# Sequence changes in a minibinder against a Photobacterium protein

The target is a carboxypeptidase regulatory-like domain-containing protein from Photobacterium, and the sequence used here may be one domain of it. The binding site lies across several β-strands and nearby loops.

Target sequence: MSSLKVLTATAVIVMSTSAFADIRVADTHNGAWITVTENGQPAANASVSVANVPQQKKAYQTDEKGRVFIPLTLENSRSIKYKAKTESGRESSRFAFHSTNK

Starting binder, a helical design of 91 residues: SLRAKLADMIAQIIEVFENFLKSIESNPRIVRSLVSQMKRVAAEEDDALKILDLFDRILSNYVKRPKHRKILRDHMELFTSSIREEIAAHQ

Structure prediction before any mutation:
């Protein structure tokens, strides 16, 4: 079509999909199951740590389904800030409440 | 954007406070009432640090036992420092 009569506005939907790393937390009394996704897909080998628990400095690596268990042996219930870094370098954090109640 | 990130952080904070309240309060009507108050504050106020200050007031009027008040103070320290850090990272 070389005609100027065709003025179809092609809406170029620029999918500026910012790469999103997301963290989901399933709390248990003895720790938390963490799921890391990147753009909605499991993020394998993502590094997950807790930011606000000084005695818990270890980083944990997610499996091929983007999951890892982080043990928490805290004396009292409290909020936890989880931090994740994907293999691509995308970082994310999430707050969650950790209950020591059974 | 910063505004969107701070709004997401406030939503997460409300969820944490709800779970904290459930851990110390057995009456779900009381928990729902306090959560509704926090959601109204978040809907009516644009400043994330002011929203946190109002959450602190709401919860401090309710939480009386010293053990639970310490947990509330620890929550407020974490959330305030995290919001300040996020703001600073966008300058």
């Amino acid at each position: 079509m070389s005609s100027l009569k065709v003025l179809t506005a092609t809406a170029v939907i620029v999918m500026s999909t910012s790469a999103f790393a997301d963290i989901r937390v399933a709390d248990t009394h003895n720790g938390a199951w963490i799921t890391v996704t990147e753009n909605g897909q499991p993020a394998a080998n993502a590094s997950v740590s807790v930011a606000n628990v000084p005695q818990q400095k270890k980083a944990y690596q997610t499996d091929e389904k983007g999951r890892v268990f982080i043990p928490l042996t805290l004396e009292n219930s409290r909020s936890i800030k989880y931090k994740a870094k994907t293999e691509s370098g995308r970082e994310s954090s999430r707050f969650a409440f950790h209950s020591t109640n059974k | 954007s910063l505004r969107a990130k701070l709004a997401d952080m406030i939503a997460q904070i409300i969820e944490v406070f709800e779970n904290f309240l459930k851990s110390i309060e057995s009456n779900p009507r009381i928990v729902r009432s306090l959560v509704s108050q926090m959601k109204r504050v978040a809907a009516e106020e644009d400043d994330a640090l002011k929203i946190l200050d109002l959450f602190d007031r709401i919860l401090s009027n309710y939480v009386k036992r010293p053990k639970h008040r310490k947990i509330l103070r620890d929550h407020m320290e974490l959330f305030t420092s995290s919001i300040r850090e996020e703001i600073a990272a966008h300058q």

All structures and binding effects described here are computed predictions, not measurements.

The target's strands display the aromatic rings of Phe95 and Phe97 alongside polar Ser79 and positively charged Lys81 and Arg94. The starting binder meets them with helices 1 and 4. Each round alters the reference, meaning the best design so far, and is compared with it.

## Round 1: M9I, L78M and F79Y

The predicted binding outcome for M9I, L78M and F79Y, relative to the starting design, is a large loss. Binder Met9 in helix 1 and Leu78 and Phe79 in helix 4 all originally rest against target Phe95. The variant has no reliable bound structure. Reshaping two aliphatic side chains and adding a hydroxyl may spoil this hydrophobic cluster, though no single change can be blamed. The starting design remains the reference.

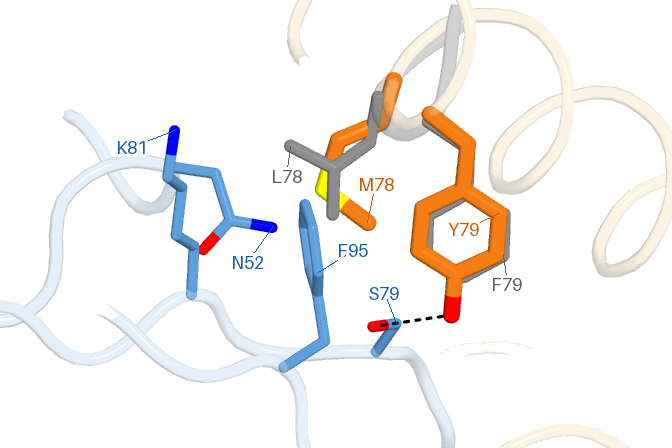
L78M and F79Y are shown with old side chains in gray, new ones in orange, and target Asn52, Ser79, Lys81 and Phe95 in blue. Here and below, any dashes link polar atoms that lie close in one sampled model; some don't hold up in repeat predictions, and the text doesn't count them.

## Round 2: I13W, N19Y and H75F

Together, I13W, N19Y and H75F appear to impair modelled binding severely. In the reference, binder Ile13 and Asn19 in helix 1 touch target Phe95 and Phe97, respectively. Binder His75 in helix 4 lies against target Arg78 and Phe97 and hydrogen-bonds to target Ser79. The variant cannot be placed with confidence, perhaps because the larger rings crowd the interface and phenylalanine cannot keep that bond. None is retained.

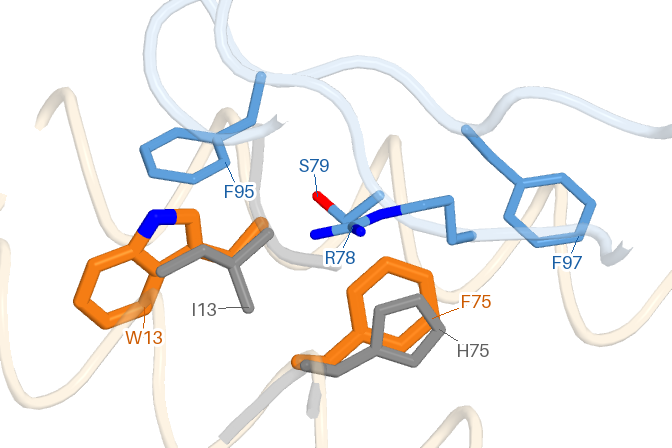
H75F and I13W are shown with target Arg78, Ser79, Phe95 and Phe97.

## Round 3: S82D

Once S82D is in the sequence, affinity is expected to be much lower. Binder Ser82 in helix 4 hydrogen-bonds to target Lys81 and touches target Phe95. Aspartate could in principle pair with the lysine, but no dependable complex emerges, and the contacts leave the loss unexplained. The reference keeps serine.

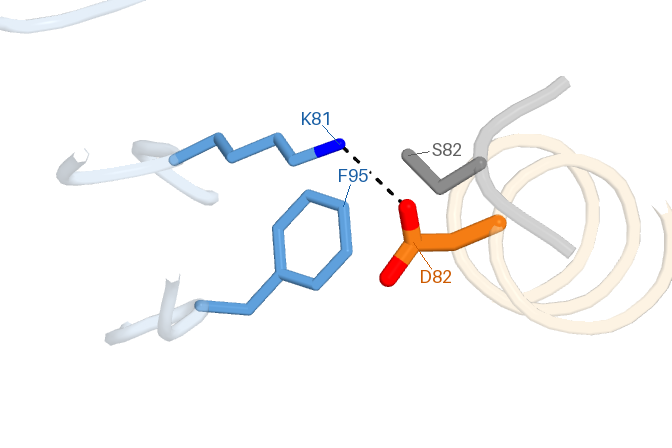
S82D is shown with target Lys81 and Phe95.

## Round 4: D56E

Under D56E, predicted affinity for the target goes up. Binder position 56, in helix 3, makes no persistent target contact as either residue, so contacts do not explain the gain. Glutamate keeps the charge and generally suits helices better than aspartate, which might steady the fold. This variant becomes the reference.

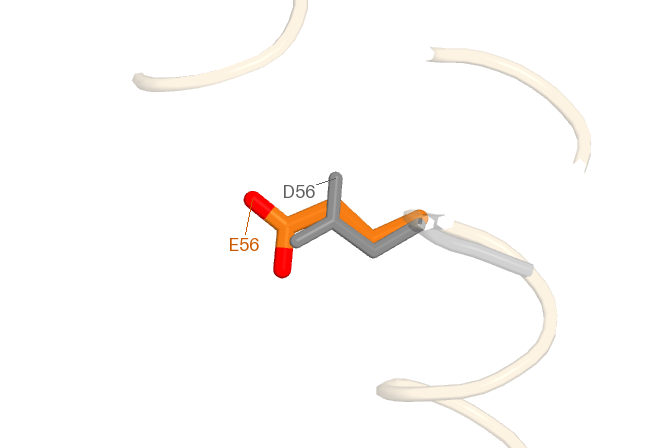
D56E is shown, with no target residue near enough to draw.

## Round 5: D47N

In terms of computed binding, D47N is neither a clear gain nor a clear loss. This binder loop residue has no lasting contact with the target before or after, which may be why removing its charge matters little. The change is not kept.

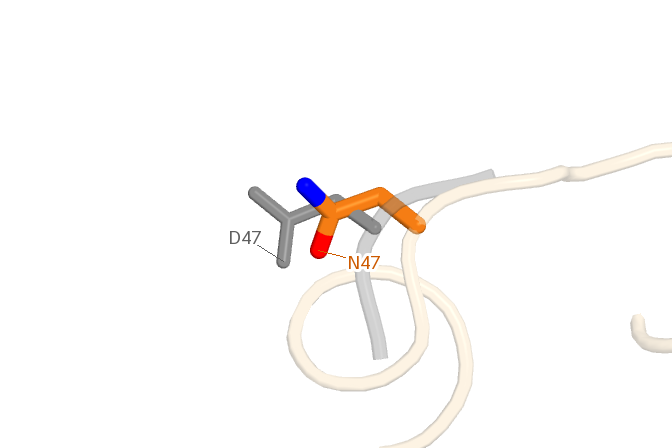
D47N is shown, with no target residue within drawing range.

## Round 6: S26K, H75S and S82D

With S26K, H75S and S82D, predicted binding improves greatly over the reference. Binder loop position 26 makes no stable target contact as serine or lysine. In helix 4, Ser75 keeps the hydrogen bond to target Ser79 but gives up histidine's packing against that residue and target Phe97. Binder Asp82 touches target Lys81 and Phe95, replacing serine's hydrogen bond to the lysine with a salt bridge.

Other contacts shift too. Binder Ile71 now meets target Ser77 and Phe97, binder Ser23 trades contact with Phe97 for a backbone hydrogen bond to target Asn101, and binder Glu85 loses its salt bridge to Lys81. A smaller residue at 75 may let helix 4 settle differently, although this round isolates no change. All three enter the reference, including S82D, which fares badly alone in round 3.

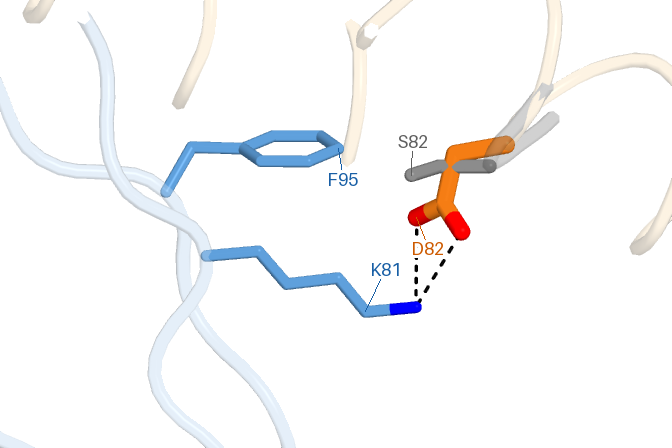
S82D is shown beside target Lys81 and Phe95.

## Round 7: F79V

The modelled binding outcome for F79V, against the new reference, is a large loss. Binder Phe79 in helix 4 spans target Ser79 and Phe95, whereas valine reaches only Phe95. In helix 1, binder Gln12 also stops packing against target Phe95, and binder Val16 against target Phe97. The large ring therefore seems to help seat both helices, and it stays.

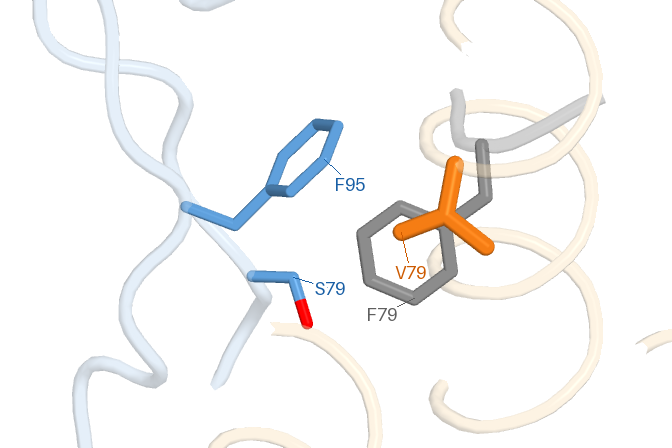
F79V is shown with target Ser79 and Phe95.

## Round 8: I13K, K67M and L78F

The combination of I13K, K67M and L78F appears to weaken predicted binding sharply. In the reference, binder Ile13 and Leu78 both contact target Phe95, while binder Lys67 in helix 4 only grazes target Asn76. No trustworthy arrangement is found for the variant. A charge beside the target's ring or excess bulk at 78 could be responsible. The reference is unchanged.

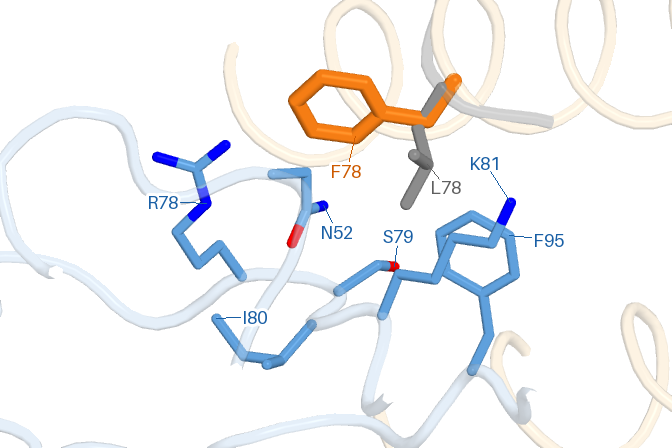
L78F is shown with target Asn52, Arg78, Ser79, Ile80, Lys81 and Phe95.

## Round 9: Q12N

Once Q12N is in place, affinity is expected to be about the same. In binder helix 1, either amide lies against target Arg94 and Phe95 and hydrogen-bonds to the Phe95 backbone, so the shorter side chain apparently reaches far enough. The reference keeps Gln12.

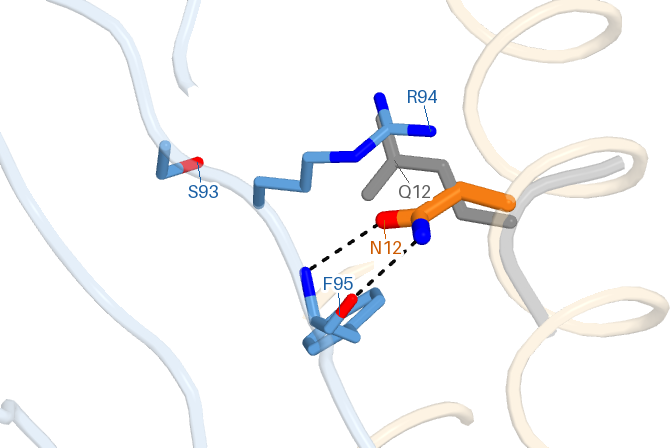
Q12N is shown with target Ser93, Arg94 and Phe95.

## Round 10: D82S

Under D82S, computed affinity holds roughly steady. The restored binder serine still touches target Phe95 and engages target Lys81 by a hydrogen bond instead of a salt bridge, while binder Leu78 gains contact with target Ile80. This suggests that the gain in round 6 comes from H75S, S26K or both, with little need for the salt bridge. Asp82 stays in the reference.

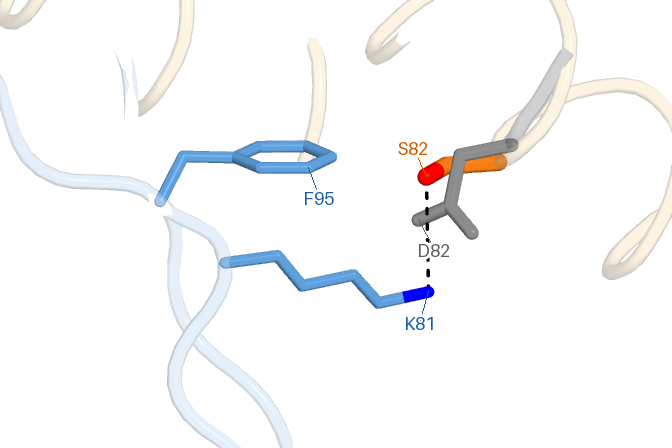
D82S is shown with target Lys81 and Phe95.

## Round 11: V16I, S75A and F79L

In terms of predicted binding, V16I, S75A and F79L are a long step backward. In the reference, binder Val16 in helix 1 sits over target Phe95, Ala96 and Phe97, and binder Ser75 and Phe79 both engage target Ser79. The variant's placement is uncertain. Extra bulk at 16, the missing hydroxyl at 75 and the missing ring at 79 are all plausible causes. None is carried forward.

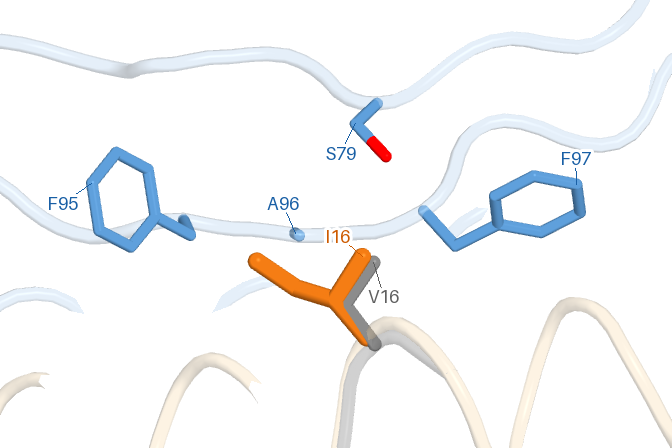
V16I is shown with target Ser79, Phe95, Ala96 and Phe97, with the variant superimposed on the earlier design's pose.

## Round 12: M9I, S75M and D82T

With M9I, S75M and D82T, modelled binding deteriorates greatly. Binder Ile9 only brushes target Phe95, against which methionine packs. Binder Met75 touches target Ser79 and Phe97 but lacks serine's hydrogen bond, and binder Thr82 keeps Phe95 but loses target Lys81. Packing of binder Gln12 against Phe95 and binder Ile71 against Phe97 also disappears. Lost polar bonds and looser packing may both contribute, and the reference stands.

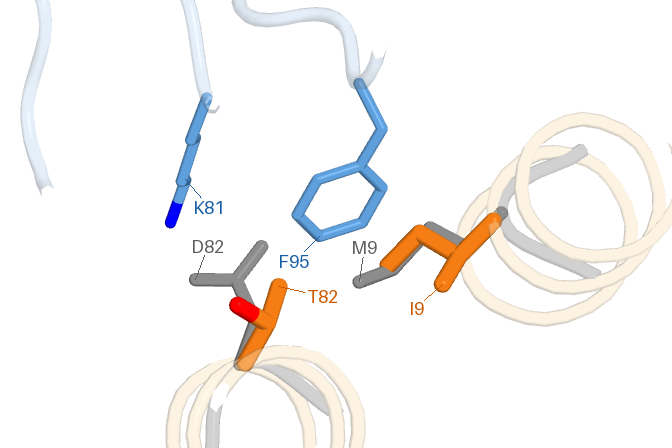
D82T and M9I are shown with target Lys81 and Phe95.

## Round 13: K39R, Y62F and S75H

The computed binding outcome for K39R, Y62F and S75H is a large loss. Binder Lys39 in helix 2 and Tyr62 in helix 3 have no consistent target contact in the reference, whereas Ser75 bonds to target Ser79. The variant yields no reliable complex. Restoring histidine may undo the rearrangement of round 6, but the other changes could also disturb the fold. All are discarded.

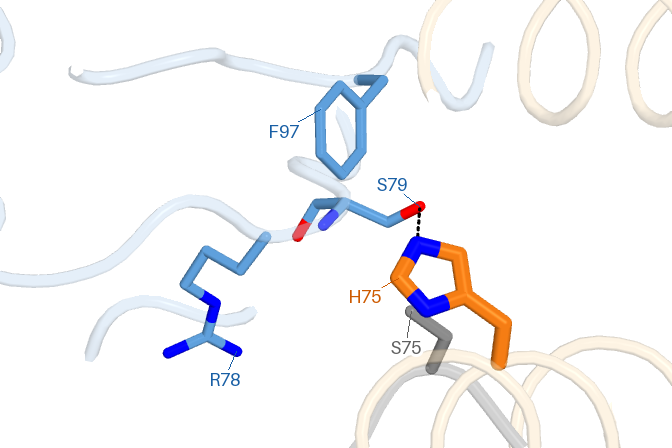
S75H is shown with target Arg78, Ser79 and Phe97.

## Round 14: L78K

L78K appears to impair predicted binding severely. Binder Leu78 nestles against target Asn52, Ser79 and Phe95, and with lysine there the binder cannot be positioned confidently. A positive charge probably suits neither the aromatic surface nor nearby target Lys81. Leucine is retained.

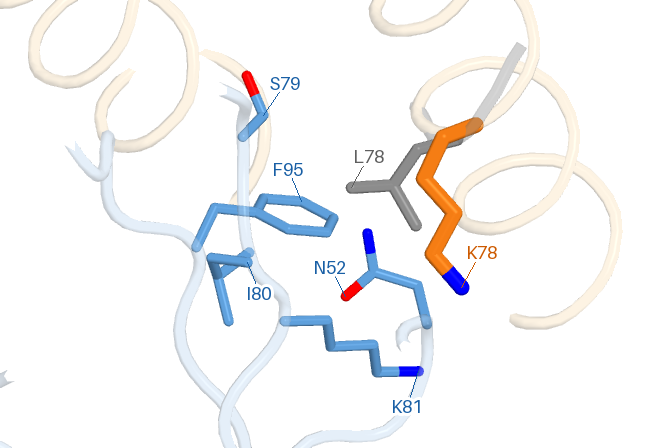
L78K is shown with target Asn52, Ser79, Ile80, Lys81 and Phe95, with the variant superimposed on the earlier design's pose.

## Round 15: D82I

Once D82I is introduced, affinity is expected to be far lower. Binder Ile82 still touches target Lys81 and Phe95 but offers the lysine neither aspartate's salt bridge nor serine's hydrogen bond. Leaving that charge without a partner may be costly, as with threonine in round 12, although round 3 shows that a potential partner is no guarantee. The change is rejected.

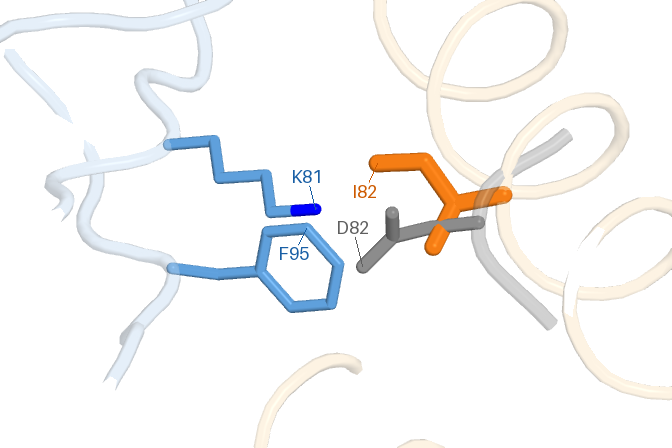
D82I is shown with target Lys81 and Phe95.

## Round 16: N19D

Under N19D, predicted affinity stays about level. Binder residue 19 in helix 1 leans on target Phe97 in both forms, suggesting that their similar shape matters more here than charge. The reference keeps Asn19.

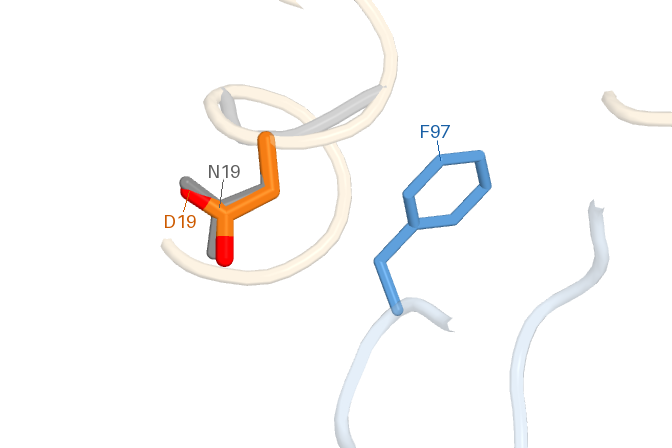
N19D is shown with target Phe97, with the old binder superimposed on the new pose.

## The final design: S26K, D56E, H75S and S82D

The best design overall is that of round 6, which also carries D56E from round 4. Its interface is modelled with confidence, and its predicted binding is far better than that of the starting design.

Final sequence: SLRAKLADMIAQIIEVFENFLKSIEKNPRIVRSLVSQMKRVAAEEDDALKILDLFERILSNYVKRPKHRKILRDSMELFTSDIREEIAAHQ

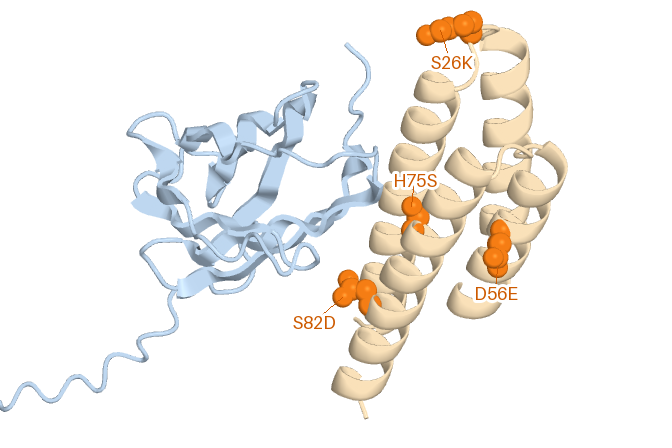
The final complex is shown with the target in pale blue, the binder in pale orange and the side chains that differ from the start as orange spheres.

## What the target wants from a binder

The predictions favor close hydrophobic packing around target Phe95 and Phe97. Binder Met9, Ile13, Leu78 and Phe79 surround the first ring, Phe20 and Ile71 meet the second, and Val16 spans both. Single changes give the clearest support for a nonpolar residue at binder position 78 and a large ring at 79.

Around this core, the predictions favor modestly sized polar side chains on the binder: an amide at 12 for the target Phe95 backbone, asparagine or aspartate at 19, and serine or aspartate at 82 for target Lys81. Aspartate at 82 is tolerated only in the later background. Serine at 75, bonded to target Ser79, also seems favored, though its benefit is never separated from that of binder Lys26. Away from the interface, glutamate is preferred to aspartate at binder position 56.

The predictions argue against lysine at binder position 78, valine at 79 and isoleucine at 82, and against combinations that reshape several residues around the two target rings at once.